Target, an archaeal nucleotidyltransferase domain-containing protein: MLKVVRINIEEGEKTYRDLENRLIEFLKRIKTRFEIKKVLVYGSFAKRELHEGSDIDIIMIGVFKGKMHERILDVLRETDLPIEPLCYTENEFQKMLENKNPLILEVLEKGYWLKI

Starting nanobody (VHH): EVQLVESGGGLVQPGGSLTLSCAASGFTDDPDNMAWYRQAPGKKRELVAGIYFGNLREYADSVKGRFTISRDNAKNSVYLQMNSLRAEDTAVYYCAAGASGYRVRGGYDYWGQGTLVTVSS

The two are predicted to dock like this:
Amino acid sequence: MLKVVRINIEEGEKTYRDLENRLIEFLKRIKTRFEIKKVLVYGSFAKRELHEGSDIDIIMIGVFKGKMHERILDVLRETDLPIEPLCYTENEFQKMLENKNPLILEVLEKGYWLKI
Amino acid sequence: EVQLVESGGGLVQPGGSLTLSCAASGFTDDPDNMAWYRQAPGKKRELVAGIYFGNLREYADSVKGRFTISRDNAKNSVYLQMNSLRAEDTAVYYCAAGASGYRVRGGYDYWGQGTLVTVSS
Repeated sequence: MLKVVRINIEEGEKTYRDLENRLIEFLKRIKTRFEIKKVLVYGSFAKRELHEGSDIDIIMIGVFKGKMHERILDVLRETDLPIEPLCYTENEFQKMLENKNPLILEVLEKGYWLKI
Repeated sequence: EVQLVESGGGLVQPGGSLTLSCAASGFTDDPDNMAWYRQAPGKKRELVAGIYFGNLREYADSVKGRFTISRDNAKNSVYLQMNSLRAEDTAVYYCAAGASGYRVRGGYDYWGQGTLVTVSS
């Protein structure tokens, strides 16, 4: 469905912990069906710099087919969390690292893995 | 207690090969990220190769194509195959591992004591 829940940042670390827990619960629910191997968080959520209206930037690594926008839409249909997913195969991610893709370098430097 | 123990260093001629090993013990959970660093006299410690989250690998430009990082999860060990060695590869090589499974690169809380590699005629 088509609604995106906006982040309402009221206070500090409790908000980040609650959002992270909800994200982990969502990812565990879809992990097997979407064959997700690993998930990274980066951007403002990883830096604890979220504002109202911010999205949670995540990278999913797994067994994905089709074009990126199709992968993203399939994931977004499963949640109303304000995520901005990118969905790569392991091979795609490795090639981007080998080619020193600026996004991947930033994610390696400043992002973190979610345990799912 | 967590321990990382390097082995395999030594004296080798230019163009030669060495395999470094790092045995990890004492982790409650296996580390997701392991790496080799090196430090030559008078220089900063630098990343040589990292193996992240199963099988993602990163290499310093200076060793790319000559060095290969690998790991054996059953033995909780990481290896560095060093081929076509050059004098500038002379350094103490350190194994590093992160207890935190959340960091992607860096955040290594545990370090070995190092193994010396000398490349000399």

The site combined a helical stretch of the target, running from Glu90 to Glu109 and interrupted by a loop carrying Lys100, with nearby strand residues such as Lys38 and the loop holding Trp113. In the starting design, the binder's CDR2 lay against target Lys38, Phe93, Gln94, Leu97 and Trp113, while CDR3 met Leu108, Glu109, Tyr112 and Trp113. The framework added polar contacts with target Glu98 and Lys100. Residues are numbered sequentially along each chain, not by an antibody scheme.

All structures and effects on binding here were computed, not measured, and reflect how a structure prediction model judged the interface.

## Trial 1: positions 33 and 102

Asn33Met + Tyr102Met replaced a CDR1 asparagine that grazed target Trp113 and a CDR3 tyrosine that rested on target Tyr112 and shared a backbone hydrogen bond with Trp113. Predicted affinity fell sharply from that of the starting design. The variant could not be placed reliably on the target, so no contacts explained the loss, and neither substitution could be singled out.

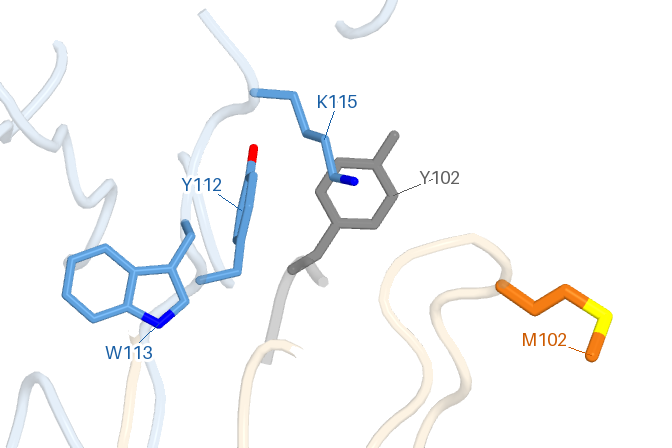
Tyr102Met overlaid on the earlier pose near target Tyr112, Trp113 and Lys115, with the old side chain gray, the new one orange and target residues blue. In every panel, a dashed line is a polar contact in that particular model; some don't hold up in repeat predictions, and the text doesn't count them.

## Trial 2: positions 53 and 105

Phe53Leu + Arg105Lys changed CDR2 and CDR3. The phenylalanine lay against target Lys38 and Trp113; the arginine held target Leu108 through packing and a backbone hydrogen bond, and formed a salt bridge with Glu109. Predicted affinity was essentially unchanged, and the starting design was retained.

Leucine kept both neighbors, and binder Asp32 came to rest on target Trp113, but lysine preserved only the Leu108 packing. A gain and a loss may have offset each other.

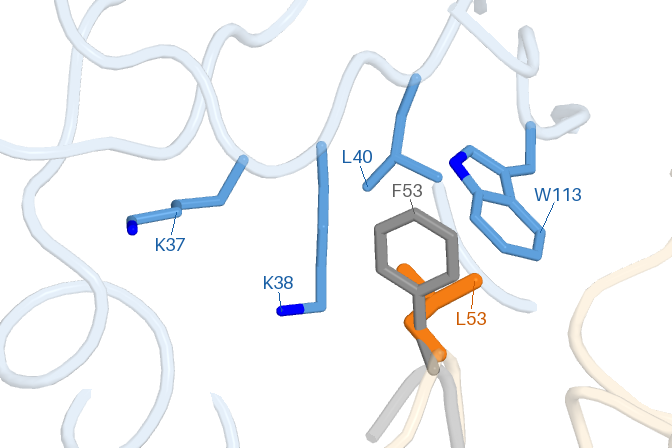
Phe53Leu beside target Lys37, Lys38, Leu40 and Trp113.

## Trial 3: positions 53 and 103

Phe53Leu + Arg103His paired the same change beside target Lys38 and Trp113 with replacement of a CDR3 arginine that only skimmed target Tyr112 and Trp113. The variant was predicted to bind more tightly, and both substitutions were carried forward.

His103 packed against target Lys110 and hydrogen-bonded to the Gly111 backbone, while Leu53 kept the old contacts. Binder Asp32, Tyr52 and Asn55 gained contacts with target Trp113, Leu108 and Lys38, respectively, although binder Val104 left Trp113. The closer fit of histidine plausibly helped, but it was not tested alone.

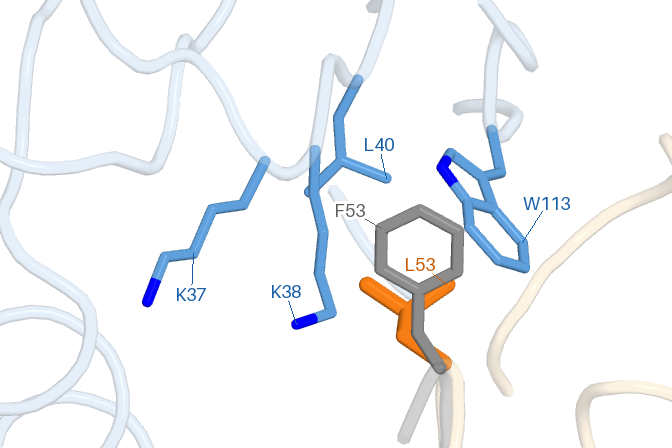
Phe53Leu with target Lys37, Lys38, Leu40 and Trp113 around it.

## Trial 4: positions 32 and 58

Asp32Tyr + Glu58Leu exchanged two acidic residues for neutral ones. In CDR1, Asp32 touched target Trp113 and formed a salt bridge with Lys115; in CDR2, Glu58 did the same with target Leu97 and Lys100. This was a much poorer predicted binder than the best design so far, with no dependable pose. Removing the charge partners of both lysines was a likely cause.

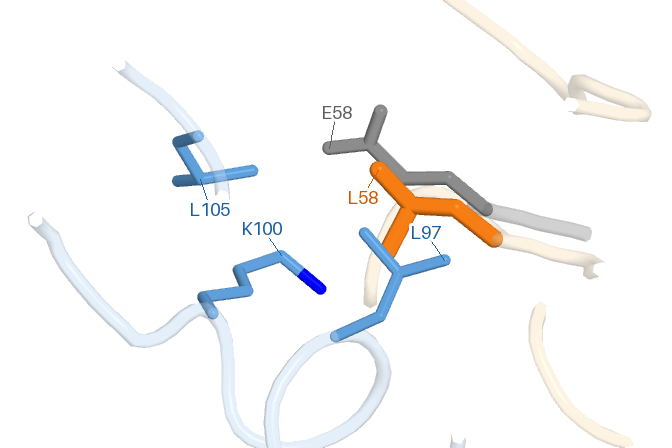
Glu58Leu near target Leu97, Lys100 and Leu105.

## Trial 5: position 105

Arg105Ser shortened a CDR3 residue that lay along target Leu105, Leu108 and Glu109, with a backbone hydrogen bond to Leu108 and a salt bridge to Glu109. Predicted affinity decreased greatly, and the binder's placement became uncertain. Serine probably offered too little reach to cover the leucines, as well as no charge for the glutamate.

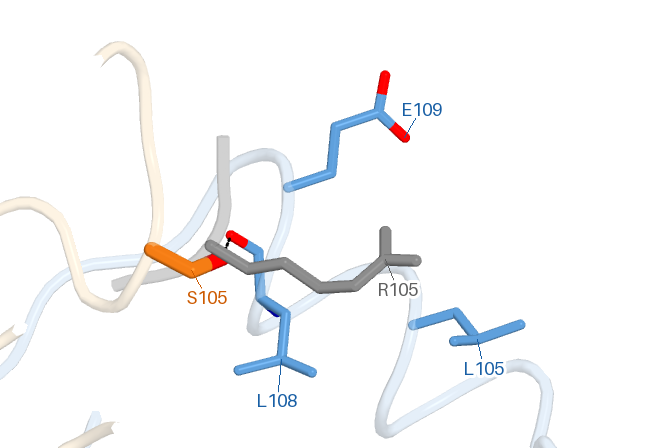
Arg105Ser beside target Leu105, Leu108 and Glu109.

## Trial 6: positions 53 and 104

Leu53Gly + Val104Tyr removed the side chain against target Lys38 and Trp113 and enlarged a CDR3 valine that met target Leu108 through packing and a backbone hydrogen bond. The variant was predicted to bind more weakly. No trustworthy pose emerged, leaving a gap at binder position 53 and crowding at 104 as possible explanations.

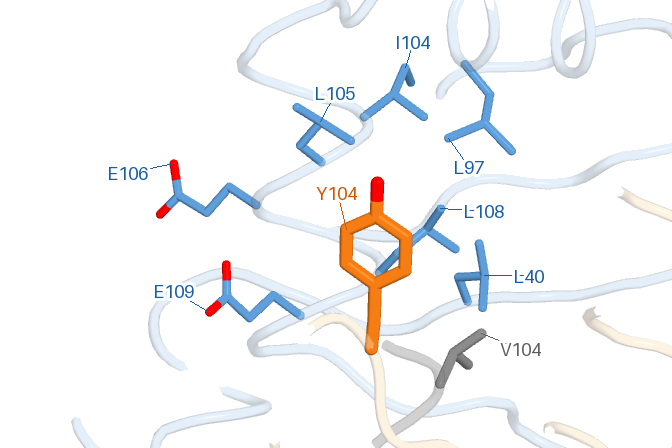
Val104Tyr overlaid on the earlier pose, among target residues including Leu40, Leu97, Leu105 and Leu108.

## Trial 7: position 105

Arg105Phe put an aromatic ring in place of the arginine that spanned target Leu105 and Leu108 and paired with Glu109. A large fall in predicted affinity followed, and the complex could not be modelled with confidence. Taken with serine, this suggested that hydrophobic bulk could not stand in for a long, positively charged side chain.

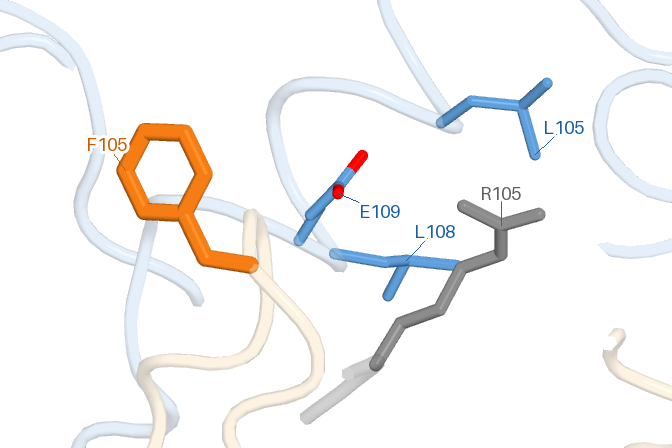
Arg105Phe overlaid on the earlier pose beside target Leu105, Leu108 and Glu109.

## Trial 8: positions 32 and 58

Asp32Tyr + Glu58Trp introduced aromatics where the acids had rested on target Trp113 and Leu97 and paired with Lys115 and Lys100. The variant was predicted to bind far more weakly, and its orientation was unresolved. The extra ring surface apparently did not make up for the missing charges.

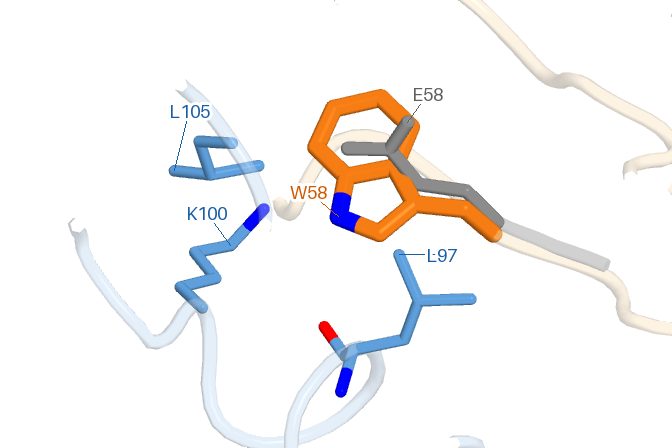
Glu58Trp near target Leu97, Lys100 and Leu105.

## Trial 9: position 58

Glu58Ile changed only the glutamate that touched target Leu97 and formed a salt bridge with Lys100. Predicted affinity fell steeply, leaving no reliable pose. A change here was therefore enough for a large loss even with binder Asp32 intact, probably through the missing charge, though isoleucine's branched shape may also have fitted poorly.

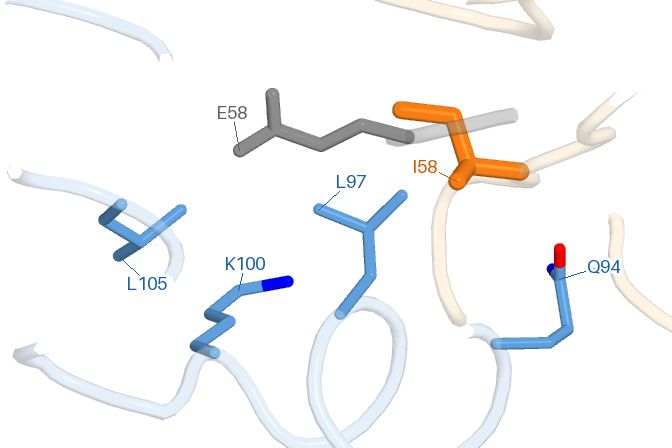
Glu58Ile among target Gln94, Leu97, Lys100 and Leu105.

## Trial 10: position 102

Tyr102Gly removed a CDR3 ring that by now made only glancing contact with target Tyr112 and Trp113. Predicted affinity rose, and this became the best design so far.

Glycine lightly brushed target Gly111, Tyr112 and Trp113, and binder Tyr52 lost its packing on target Leu108. These contacts did not explain the gain; glycine may have let the loop adopt a less strained shape.

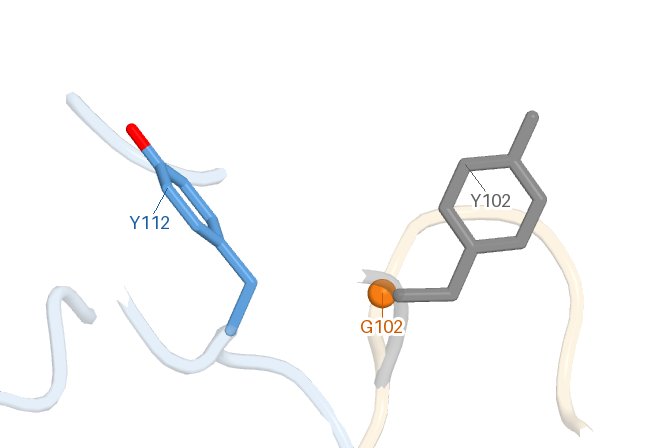
Tyr102Gly beside target Tyr112.

## Trial 11: position 53

Leu53Gly, this time alone, took away the CDR2 side chain resting on target Lys38 and Trp113. The result was a poorer predicted binder.

Glycine hardly reached either residue. Among other rearrangements, binder Asp29 gained a salt bridge to target Lys115, while binder Glu58 lost its bridge to Lys100. Leucine seemed both to fill space and to steady the surrounding CDR2 contacts.

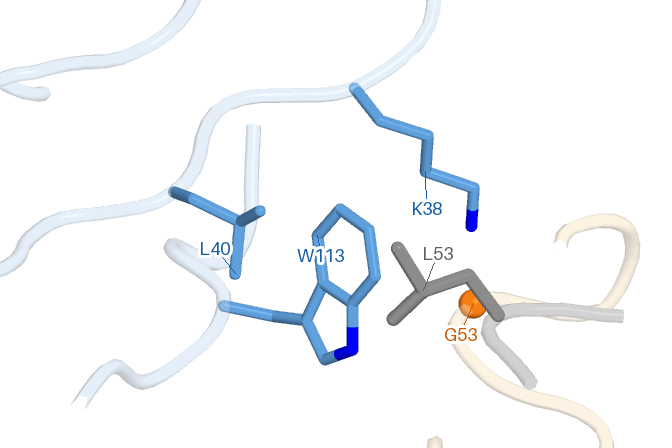
Leu53Gly near target Lys38, Leu40 and Trp113.

## Trial 12: positions 56 and 59

Leu56Phe + Tyr59Phe altered two CDR2 residues: a leucine against target Phe93 and Gln94, and a tyrosine whose backbone hydrogen-bonded to target Lys100. Predicted affinity increased, and both substitutions were kept.

Phe56 retained the leucine's contacts and extended to target Ile61 and Glu90, while Phe59 preserved the backbone bond. Binder Tyr52 returned to target Leu108 and the Leu53 backbone bonded to target Lys38, although binder Asn55 lost its hydrogen bonds to Lys38 and Glu90. Broader packing by the new ring was a plausible reason, though this trial did not separate the two changes.

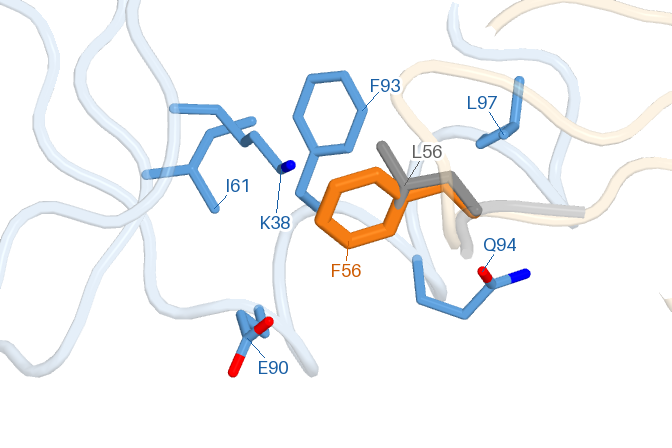
Leu56Phe among target Lys38, Ile61, Glu90, Phe93, Gln94 and Leu97.

## Trial 13: positions 32 and 58

Asp32Tyr + Glu58Leu was repeated on the updated design, where the aspartate still met target Trp113 and Lys115 and the glutamate met Leu97 and Lys100. Predicted affinity decreased.

In a shifted pose, Tyr32 lay on target Trp113 and Leu58 on target Leu97 and Lys100. Binder Asp29 and Asp61 took over the salt bridges, but binder Tyr52, Lys64 and Val104 each lost a contact. The substitute charge pairs apparently came at a cost to the fit elsewhere.

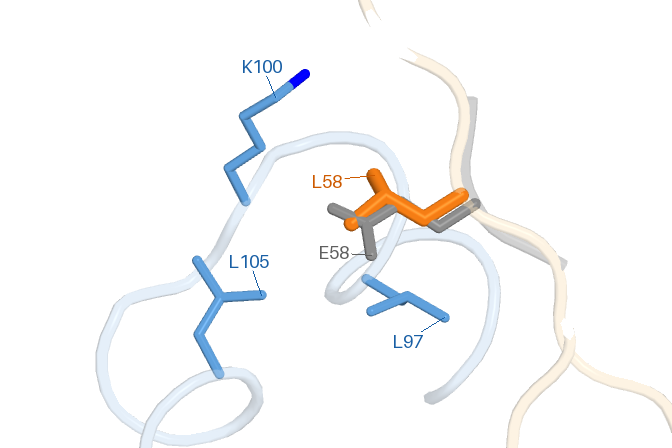
Glu58Leu beside target Leu97, Lys100 and Leu105.

## Trial 14: positions 53 and 57

Leu53Trp + Arg57Asp enlarged the leucine nestled against target Lys38, Leu40 and Trp113 and reversed the charge of a residue whose backbone bonded to target Gln94. Predicted binding was much weaker, with no credible placement. Tryptophan may have been too large, or aspartate unfavorable near target Glu90; the pairing left this open.

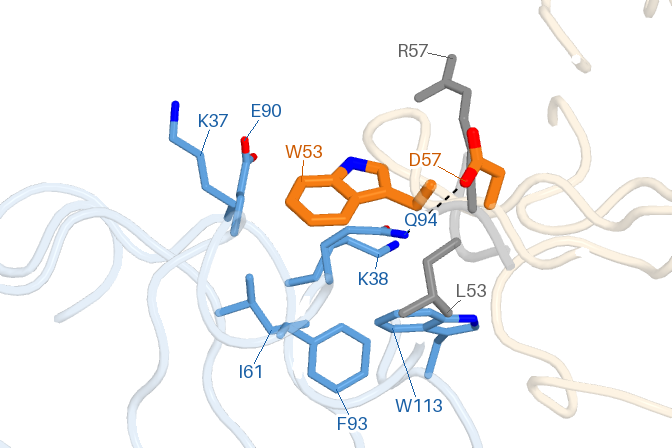
Leu53Trp + Arg57Asp with target residues including Lys38, Glu90, Gln94 and Trp113.

## Trial 15: positions 56 and 57

Phe56Glu + Arg57Ser replaced the ring covering target Ile61, Glu90, Phe93 and Gln94, along with its neighbor, whose backbone bonded to Gln94. Predicted affinity fell a long way, and the pose was too uncertain to interpret. A carboxylate would probably suit this partly hydrophobic, partly acidic patch poorly, although losing the arginine could also have mattered.

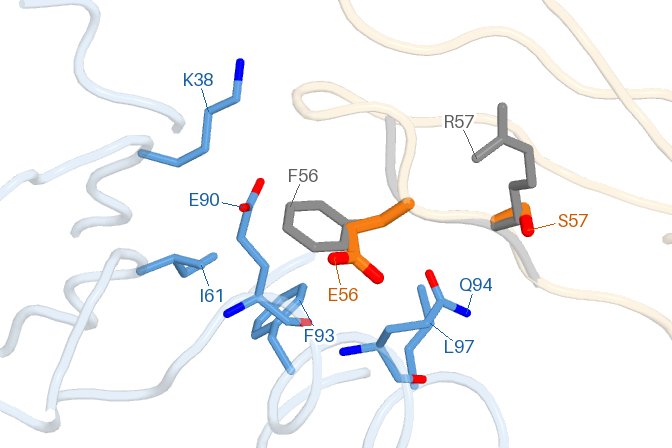
Phe56Glu + Arg57Ser overlaid on the earlier pose near target Ile61, Glu90, Phe93 and Gln94.

## Trial 16: positions 53 and 56

Leu53Glu + Phe56Asn made two CDR2 side chains polar, one facing target Lys38, Leu40 and Trp113 and the other the patch around target Ile61 and Phe93. The variant was a far poorer predicted binder and had no well-defined pose. Any attraction between glutamate and target Lys38 was presumably outweighed by lost hydrophobic packing.

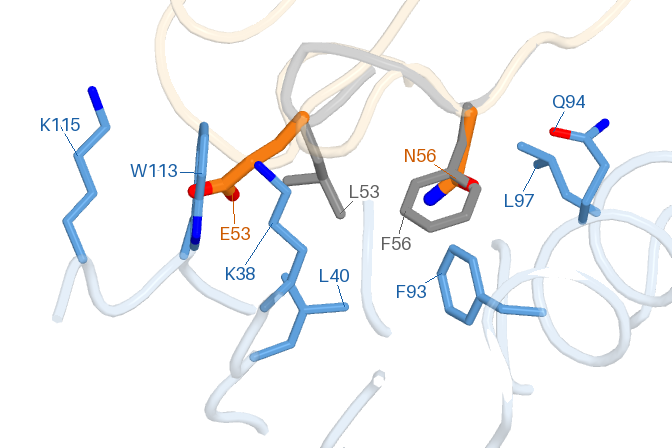
Leu53Glu + Phe56Asn overlaid on the earlier pose near target Lys38, Leu40, Phe93 and Trp113.

## Trial 17: positions 32 and 56

Asp32Tyr + Phe56Leu replaced the aspartate at target Trp113 and Lys115 and restored leucine where the ring covered target Ile61, Glu90, Phe93 and Gln94. The pair was predicted to bind more weakly than the best design so far.

Tyr32 stayed on target Trp113 without the salt bridge, and Leu56 no longer reached target Ile61 or Glu90. Either loss could have contributed.

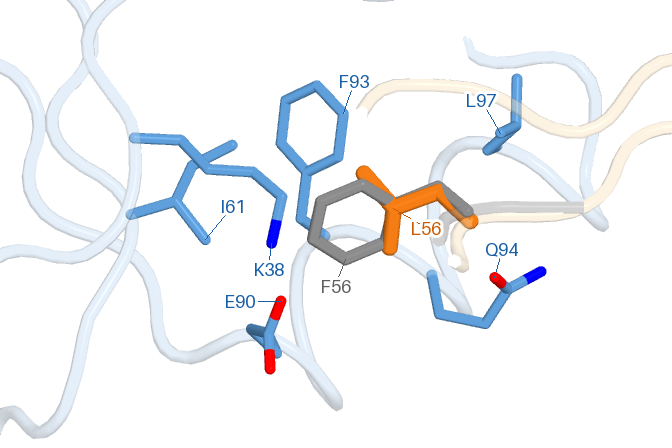
Phe56Leu among target Lys38, Ile61, Glu90, Phe93, Gln94 and Leu97.

## Trial 18: positions 52 and 56

Tyr52Leu + Phe56Asn exchanged two CDR2 aromatics, the tyrosine spanning target Leu97 and Leu108 and the phenylalanine beside target Ile61 and Phe93. Predicted affinity decreased sharply. No convincing complex was obtained, perhaps because the smaller side chains left too much nonpolar surface uncovered.

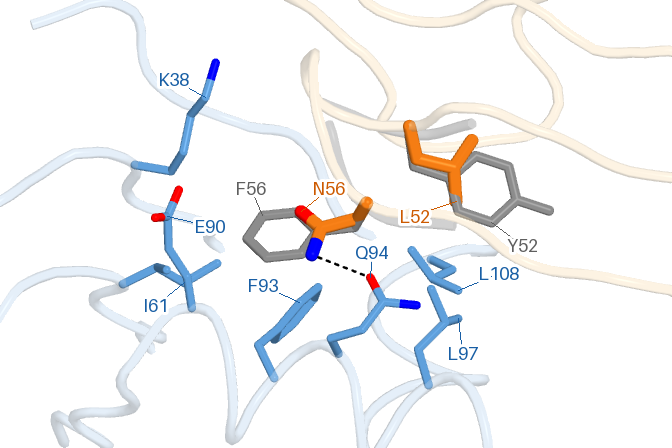
Tyr52Leu + Phe56Asn with target residues including Ile61, Phe93, Leu97 and Leu108.

## Trial 19: positions 58 and 59

Glu58Tyr + Phe59Ile changed the glutamate that touched target Leu97 and paired with Lys100, and the phenylalanine whose backbone bonded to that lysine. The variant was predicted to bind much more weakly.

Tyr58 packed against target Leu97, Lys100 and Leu105, and Ile59 kept the backbone bond, but the pose moved. Although binder Asp61 picked up the salt bridge, binder Asp32, Tyr52 and Lys64 lost contacts with target Trp113, Leu97 and Glu98, respectively. Extra packing again seemed a poor exchange for the glutamate.

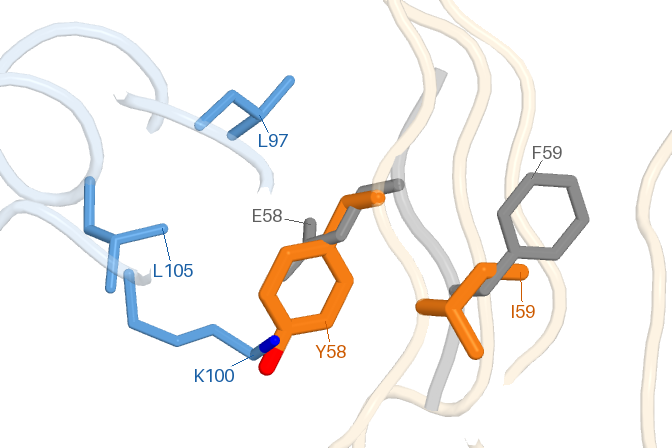
Glu58Tyr + Phe59Ile near target Leu97, Lys100 and Leu105.

## The resulting design

The highest-ranked variant came from trial 12 and carried Phe53Leu + Leu56Phe + Tyr59Phe + Tyr102Gly + Arg103His. It was a far better predicted binder than the starting design, with an interface modelled at moderate confidence.

Final nanobody: EVQLVESGGGLVQPGGSLTLSCAASGFTDDPDNMAWYRQAPGKKRELVAGIYLGNFREFADSVKGRFTISRDNAKNSVYLQMNSLRAEDTAVYYCAAGASGGHVRGGYDYWGQGTLVTVSS

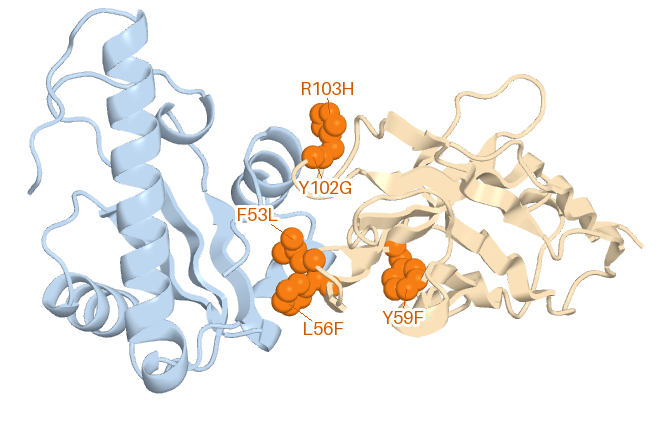
The whole final complex, with the target pale blue, the binder pale orange and side chains that differ from the start shown as orange spheres.

## What the predictions favored

The predictions favored hydrophobic packing from CDR2. Leucine at binder position 53 suited target Lys38, Leu40 and Trp113; phenylalanine at 56 covered target Ile61, Glu90, Phe93 and Gln94; and Tyr52 spanned target Leu97 and Leu108. Only position 53 was tested alone, where leucine outranked glycine. Pairs that made 53 or 56 polar, put tryptophan at 53 or shrank 52 all fared poorly.

Around that packing, they favored complementary charges: binder Glu58 with target Lys100, binder Arg105 with target Glu109, and binder Asp32 with target Lys115. Single substitutions supported the first two, whereas Asp32 changed only in pairs. Lysine at 105 appeared tolerable alongside Phe53Leu, but every variant that neutralized one of these positions had lower predicted affinity, so trading their charges for hydrophobic bulk was the clearest thing to avoid.

Elsewhere in CDR3, the preferred design had glycine at 102, histidine at 103 and a compact valine at 104 against target Leu108, with only the glycine's benefit isolated. Binder positions 57 and 59 held target Gln94 and Lys100 through backbone hydrogen bonds, and their side-chain preferences remained unsettled.